Client: My target is an archaeal transcriptional regulator of the ArsR family, or possibly one domain of it.

Its sequence is MCDKSRVQEIKNSNFLEETENVSKKIELLAHPIRLSIIVLLNNFGDMCVCEVMEGLDIKQSTASYHLKALVDADLVDMRYEARWTYYSLKSSKTLDIMLSVISSFNEGILA

My starting design, an 85-residue minibinder, is DEEEIIDALDEALDAARDEGRIDVALSFEYILWVLDELIEEGGSYEELRDEMRKQLDDFADDLNDEDYRYFERIIKEILEEYEDQ

Computed backbone of the complex, before any changes:
Amino acid sequence: MCDKSRVQEIKNSNFLEETENVSKKIELLAHPIRLSIIVLLNNFGDMCVCEVMEGLDIKQSTASYHLKALVDADLVDMRYEARWTYYSLKSSKTLDIMLSVISSFNEGILA
Amino acid sequence: DEEEIIDALDEALDAARDEGRIDVALSFEYILWVLDELIEEGGSYEELRDEMRKQLDDFADDLNDEDYRYFERIIKEILEEYEDQ
Repeated sequence: MCDKSRVQEIKNSNFLEETENVSKKIELLAHPIRLSIIVLLNNFGDMCVCEVMEGLDIKQSTASYHLKALVDADLVDMRYEARWTYYSLKSSKTLDIMLSVISSFNEGILA
Repeated sequence: DEEEIIDALDEALDAARDEGRIDVALSFEYILWVLDELIEEGGSYEELRDEMRKQLDDFADDLNDEDYRYFERIIKEILEEYEDQ
């Protein structure tokens, strides 16, 4: 049952690099501020940066950092409307899965 | 007057965006958001100026040093230009 041929197959694969890449994407889900932003945008619609800051009671640098991370991950879109910077959820399979995970841990958190 | 302060802040916002100073632009956007609410509530000219001073102090701990010096210079210029209205 325990033999070295399976270990060699494992070493010859690229699975460690692949699992590291998957882990980085899962980490987007693991941050409470990023989760809160996703929930806010889902429940209340598009929001400007000012509304995110006030709604979560966080500093601008914190909001900007996490919103940028969500934009870079293609979960959120950013746009200007007049003087205001707005953020919206970007439809994707990843977002759908993320919302499903959120609701599986708290059935009432998503409107 | 209040309109002159808002116009100056709008110009600062546009300039910061044009220069690629994204975090500074967000700070001007935030002040405009707060001042718009204060004006809607009937806030006085001096209350607007006091709010600008409060925001300048609040952003001192939030923006990095380069961004804060830029933001501070512009806010102080606006406050100085319109102080004797």

What is the site like?

Consultant: On the target, it spans a helical patch including Val49, Cys50, Met53 and Glu54, a polar stretch from Lys59 to Ser64, and a strand-and-loop region from Tyr80 to Thr85. The binder meets it mainly with helix 2, flanked by helices 1 and 3. Every structure and outcome here is a computed prediction, not a laboratory measurement.

Client: The starting design is our reference, and the opening round is D23Y/W33Y. Binder Asp23 hydrogen-bonds to target Gln60 and Ser64, while Trp33 lies against target Cys50, Glu54 and Trp84. Is the variant a poorer binder?

Consultant: Yes, it is predicted to be poorer. Tyr23 keeps its backbone bond to Gln60 but only rests against Ser64. Tyr33 retains the tryptophan's partners and adds target Glu51. The lost hydrogen bond may matter, but this pair cannot separate the substitutions.

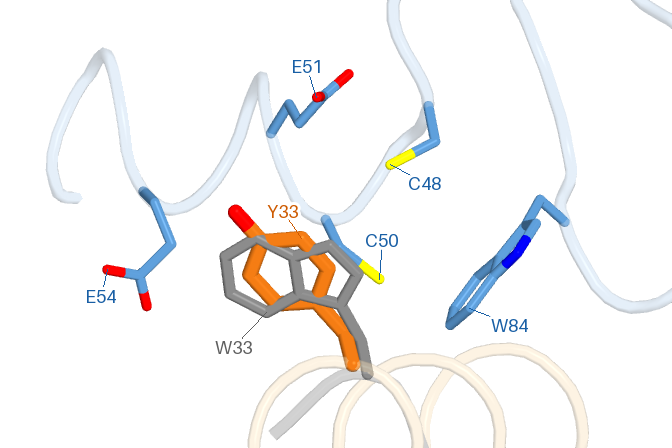
W33Y is shown near target Cys50, Glu51, Glu54 and Trp84, with the old side chain gray, the new one orange and target residues blue. Only one of the repeated predictions is pictured each time, with dashes for its possible hydrogen bonds; only those that persist from model to model count as bonds in the text.

Client: Binder Phe59, in helix 3, touches target Gln60. Does F59Y hurt or help?

Consultant: It helps predicted binding and becomes the reference. Tyr59 keeps the contact and adds a hydrogen bond to Gln60, although binder Ser27 gives up its side-chain bond there. A ring with a hydroxyl probably suits the glutamine because it offers both a surface and a polar partner.

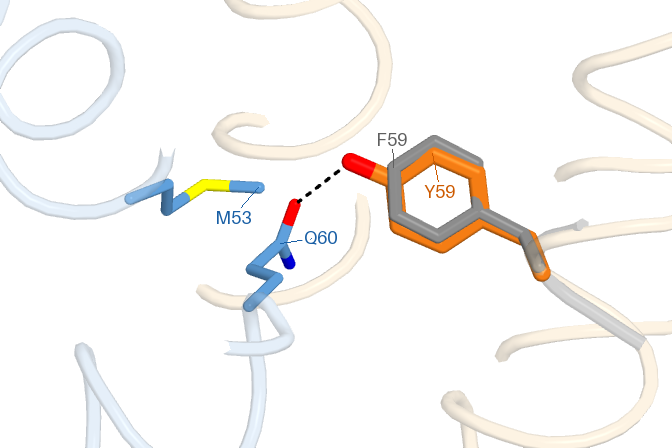
F59Y is shown with target Met53 and Gln60.

Client: Binder Leu13, in helix 1, leans on target Arg83. Does L13N enhance binding?

Consultant: No, predicted binding is about the same, so the reference stands. Asn13 hydrogen-bonds to the Arg83 backbone, and binder Glu29 gains contact with that arginine. These polar arrangements may simply offset the lost leucine packing.

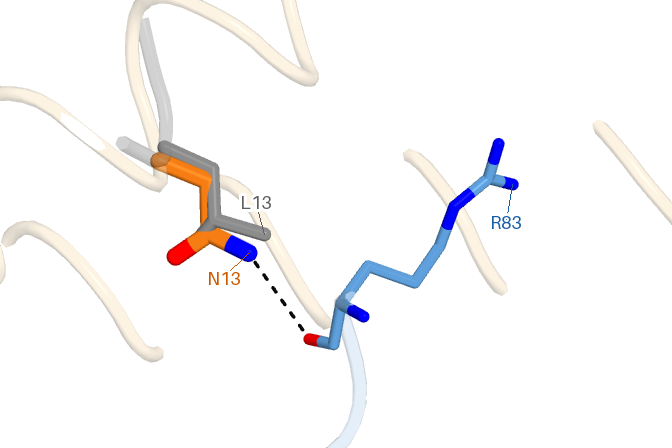
L13N is shown beside target Arg83.

Client: Next is D23W/L26Q, in helix 2. Binder Asp23 bonds to target Gln60 and Ser64, and Leu26 nestles against target Val49 and Gln60. Is binding unchanged?

Consultant: No, computed binding goes down. Trp23 touches Ser64 without bonding to it. Gln26 keeps the leucine's contacts and adds hydrogen bonds to target Ser64 and Tyr87, while binder Arg17 loses its packing against target Arg83. Either bulk at 23 or polarity beside Val49 could outweigh the new bonds.

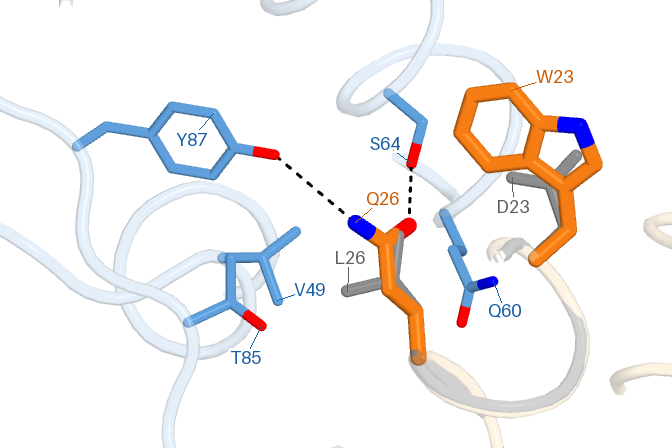
D23W/L26Q is shown with target Val49, Gln60, Ser64, Thr85 and Tyr87.

Client: Binder Glu29, in helix 2, lies against target Trp84 and Thr85 and hydrogen-bonds to the threonine's backbone and side chain. Is E29Q a poorer binder?

Consultant: Yes, poorer in the prediction. Gln29 makes the same contacts, so they do not explain the drop. My inference is that charge matters: a carboxylate accepts hydrogen bonds more strongly than an amide, and the positive target Arg83 is nearby.

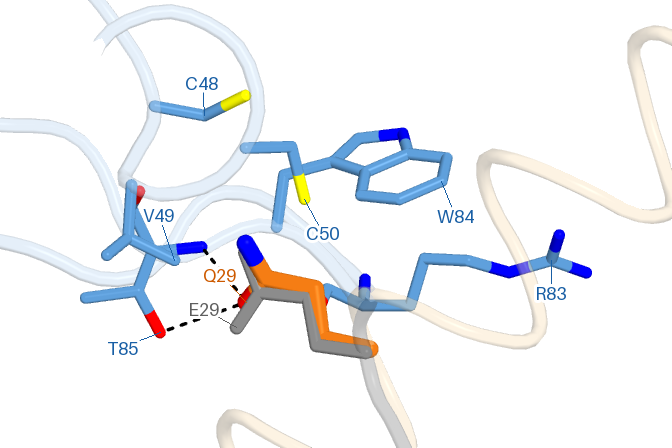
E29Q is shown with target Cys50, Arg83, Trp84 and Thr85.

Client: Binder Asp10 forms a salt bridge with target Arg83, and Leu32 presses against the same residue. Does D10N/L32A hurt or help?

Consultant: Neither, by the prediction, and we keep the reference. Asn10 touches Arg83 without the salt bridge, Ala32 only grazes target Trp84, and binder Asp23 loses its bond to target Ser64. Those contacts seem dispensable here, perhaps because binder Asp36 still pairs with Arg83.

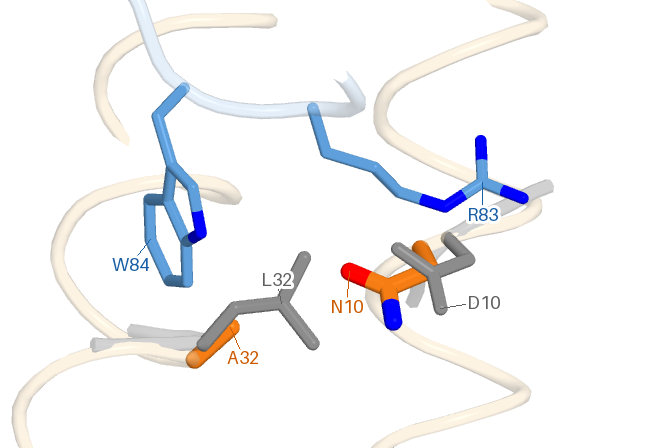
D10N/L32A is shown with target Arg83 and Trp84.

Client: Binder Tyr30, in helix 2, covers target Cys50, Met53 and Glu54 and hydrogen-bonds to the glutamate. Does Y30R enhance binding?

Consultant: No, it reduces predicted binding. Arg30 still touches Cys50 and Met53 and forms a salt bridge with Glu54, while binder Ser27 regains its side-chain bond to target Gln60. The sulfur-containing patch likely prefers a broad ring to a flexible, charged chain.

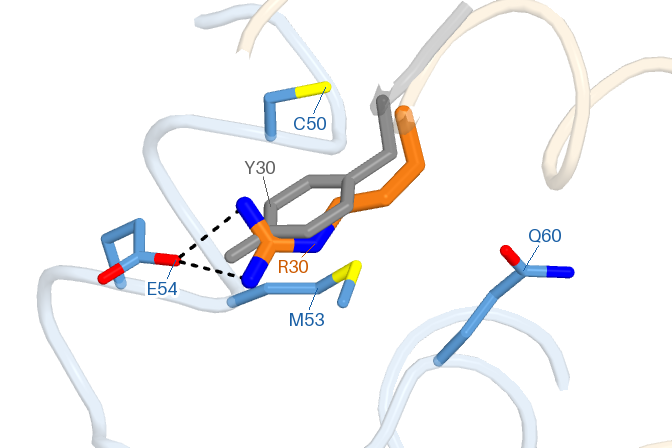
Y30R is shown with target Cys50, Met53, Glu54 and Gln60.

Client: Binder Trp33 sits against target Cys50, Glu54 and Trp84. Does W33F leave binding unchanged?

Consultant: Yes, it is essentially unchanged in the prediction, and is not carried forward. Phe33 keeps Cys50 and Trp84 but loses Glu54, and binder Glu29 picks up Cys50. A smaller ring apparently covers enough of this surface.

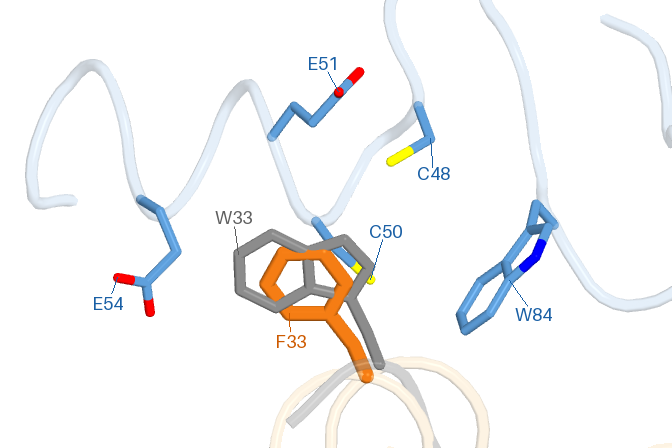
W33F is shown with target Cys50, Glu51, Glu54 and Trp84.

Client: Now D23Y alone, replacing the binder aspartate that bonds to target Gln60 and Ser64. Is this a poorer binder?

Consultant: Yes, it is expected to be poorer. Tyr23 keeps the backbone bond to Gln60 but merely touches Ser64, so this substitution could account for the opening round's decline. Since D10N/L32A lost the Ser64 bond at no evident cost, I suspect that bulk or lost charge also matters.

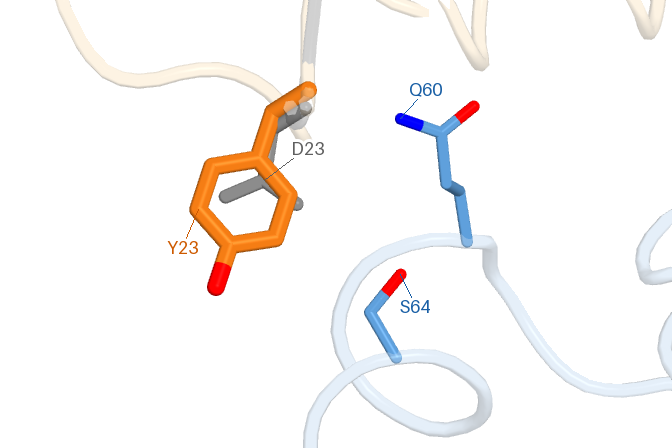
D23Y is shown with target Gln60 and Ser64.

Client: This round is D23E/V34K. Binder Asp23 has those same bonds to target Gln60 and Ser64, while Val34, further along helix 2, has no lasting target contact. Does the pair hurt or help?

Consultant: It helps predicted binding, and both substitutions join Tyr59 in the reference. Glu23 preserves the aspartate's bonds and adds a side-chain bond to Gln60. Lys34 forms a salt bridge with target Glu54. Longer reach at 23 and a complementary charge at 34 are both plausible causes, and neither is isolated.

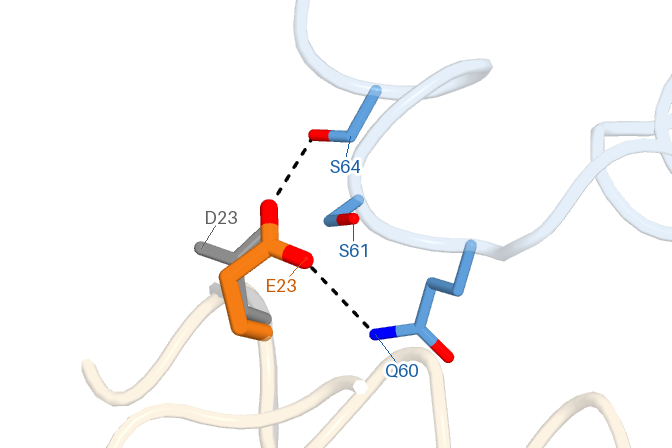
D23E is shown with target Gln60, Ser61 and Ser64.

Client: Binder Leu13 contacts target Arg83, and Glu29 rests on target Trp84 and bonds to Thr85. Does L13V/E29Q enhance binding?

Consultant: No, modelled binding falls. Val13 still touches Arg83. Gln29 keeps the Thr85 bonds, but its packing shifts from Thr85 to Arg83, whose backbone it also bonds to. Binder Asp10 and Leu26 gain contacts too. The decline matches E29Q alone, leaving the valine's effect unclear.

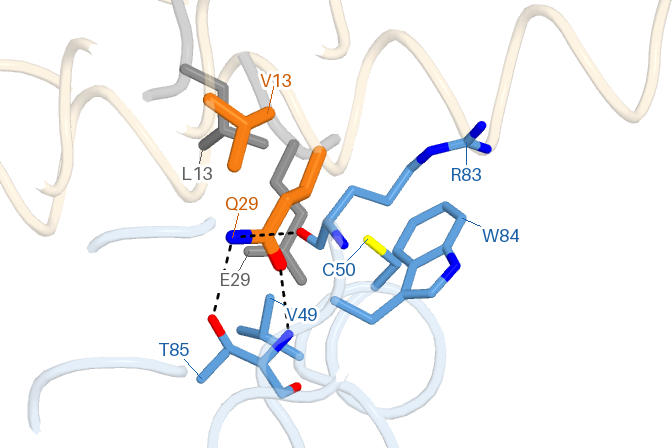
L13V/E29Q is shown with target Val49, Cys50, Arg83, Trp84 and Thr85.

Client: With Lys34 now beside it, binder Trp33 still meets target Cys50, Glu54 and Trp84. Does W33F leave binding unchanged here?

Consultant: Yes, predicted binding is about level, and the reference keeps tryptophan. Phe33 holds all those contacts and adds target Glu51. This suggests that an aromatic face matters more than the particular ring.

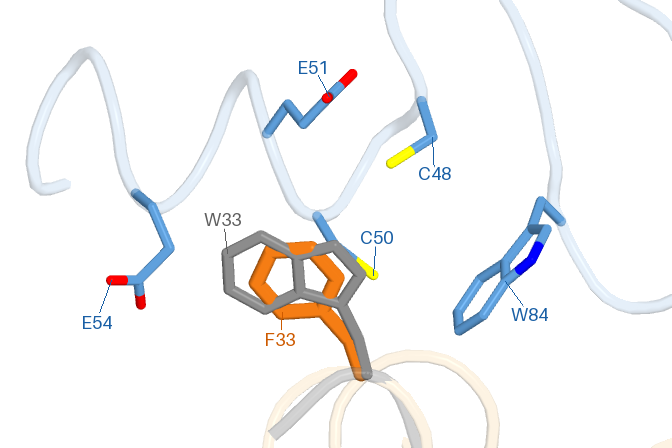
W33F is shown with target Cys48, Cys50, Glu51, Glu54 and Trp84.

Client: Binder Leu26 lies against target Val49 and Gln60, and Glu29 against target Trp84 and Thr85. Is L26Y/E29Q a poorer binder?

Consultant: Yes, the prediction is poorer. Tyr26 extends its contacts to target Ser64 and Thr85 and hydrogen-bonds to Tyr87. Gln29 keeps its Thr85 bonds while leaning toward target Arg83. The tyrosine's wider reach does not rescue a design carrying Gln29, though it is not necessarily harmful itself.

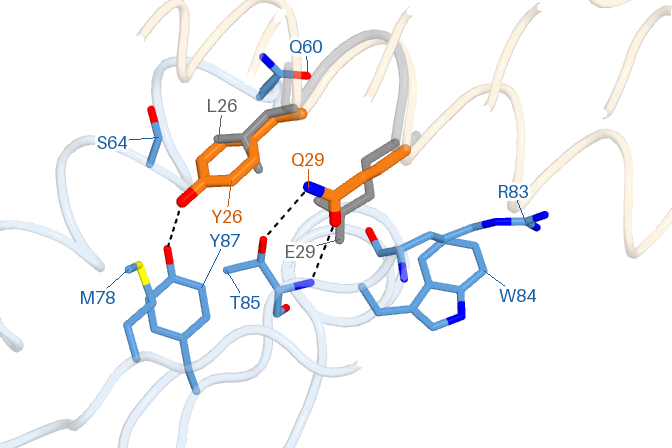
L26Y/E29Q is shown with target Gln60, Ser64, Arg83, Trp84, Thr85 and Tyr87.

Client: Binder Glu29 bonds to target Thr85, and Asp36, in helix 2, has a salt bridge with target Arg83. Does E29Q/D36S hurt or help?

Consultant: It hurts predicted binding. Gln29 keeps its contacts and adds target Cys50, while Ser36 scarcely reaches Arg83. Removing negative charge around that arginine is a plausible cause, but the serine's share is unknown.

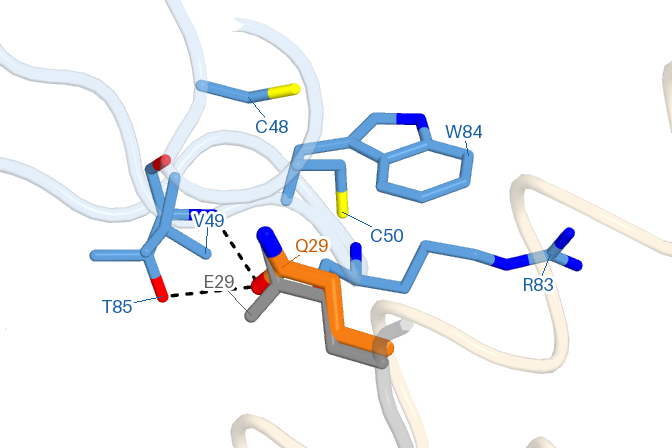
E29Q is shown with target Val49, Cys50, Arg83, Trp84 and Thr85.

Client: Binder Leu13 touches target Arg83. Binder Asp62, in helix 3, contacts target Lys59 and hydrogen-bonds to the backbones of Gln60 and Ser61 and to the serine's side chain. Does L13F/D62E enhance binding?

Consultant: No, it sharply reduces predicted binding. Both new residues keep the old contacts, but binder Arg17 loses its bonds to the backbones of target Ala82 and Arg83. Phe13 may crowd Arg17, or the longer Glu62 may strain the fit against the target's backbone. The pair cannot distinguish these explanations.

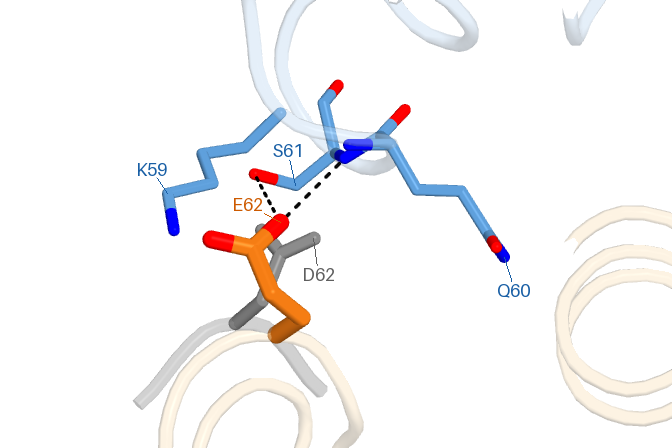
D62E is shown with target Lys59, Gln60 and Ser61.

Client: Take E29Q alone on the current reference, where binder Glu29 still lies against target Trp84 and bonds to Thr85. Is binding unchanged?

Consultant: No, predicted binding goes down. Gln29 retains those contacts and adds target Cys50, and binder Asp62 gains packing against target Gln60. Again the contacts do not explain the loss, which points toward the missing charge.

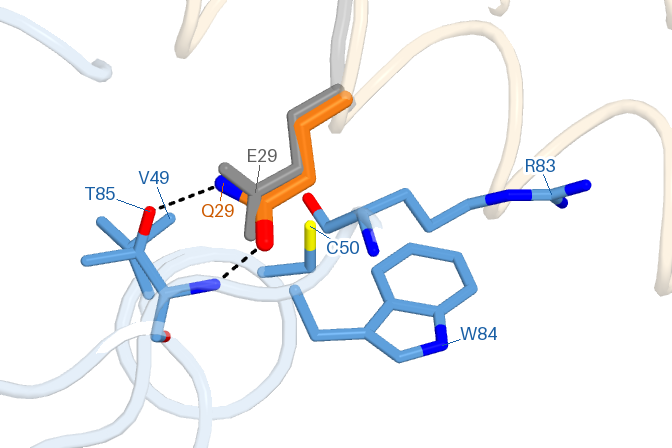
E29Q is shown with target Val49, Cys50, Arg83, Trp84 and Thr85.

Client: Which design is best overall?

Consultant: The one carrying D23E/V34K/F59Y. It is predicted to bind better than the start, and its interface is modelled with confidence.

Its sequence is DEEEIIDALDEALDAARDEGRIEVALSFEYILWKLDELIEEGGSYEELRDEMRKQLDDYADDLNDEDYRYFERIIKEILEEYEDQ

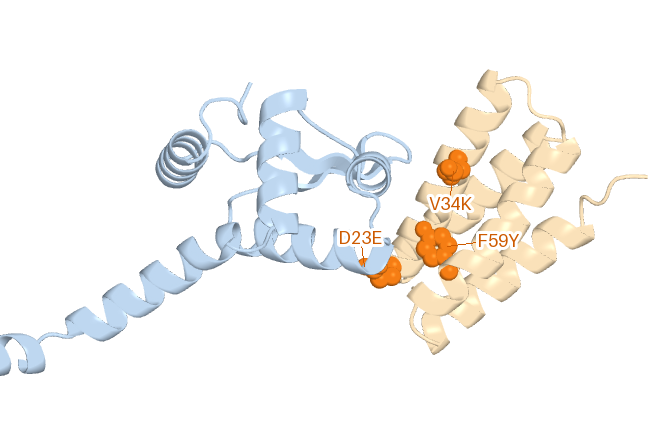
The whole final complex is shown with the target pale blue, the binder pale orange and the side chains that differ from the start as orange spheres.

Client: So what does this target want from a binder?

Consultant: The predictions favor a helix 2 that combines acids and aromatic rings. Binder position 29 wants glutamate against target Thr85, and position 23 an acid beside target Gln60 and Ser64. Over the target's Cys50 patch, they favor tyrosine at 30 and tryptophan or phenylalanine at 33. Lysine at 34 complements target Glu54, though its benefit appears only together with Glu23. In helix 3, tyrosine at 59 suits target Gln60.

Binder positions 10, 13 and 32, around target Arg83, tolerate some smaller or neutral residues. Keeping Arg17, Leu26, Asp36 and Asp62 in the binder is prudent, though their individual contributions are unresolved. The predictions argue against glutamine at 29, bulky rings at 23, arginine at 30 and, most strongly, the L13F/D62E pair. Extra contacts alone are a poor guide when they come at the cost of a well-placed charge or ring.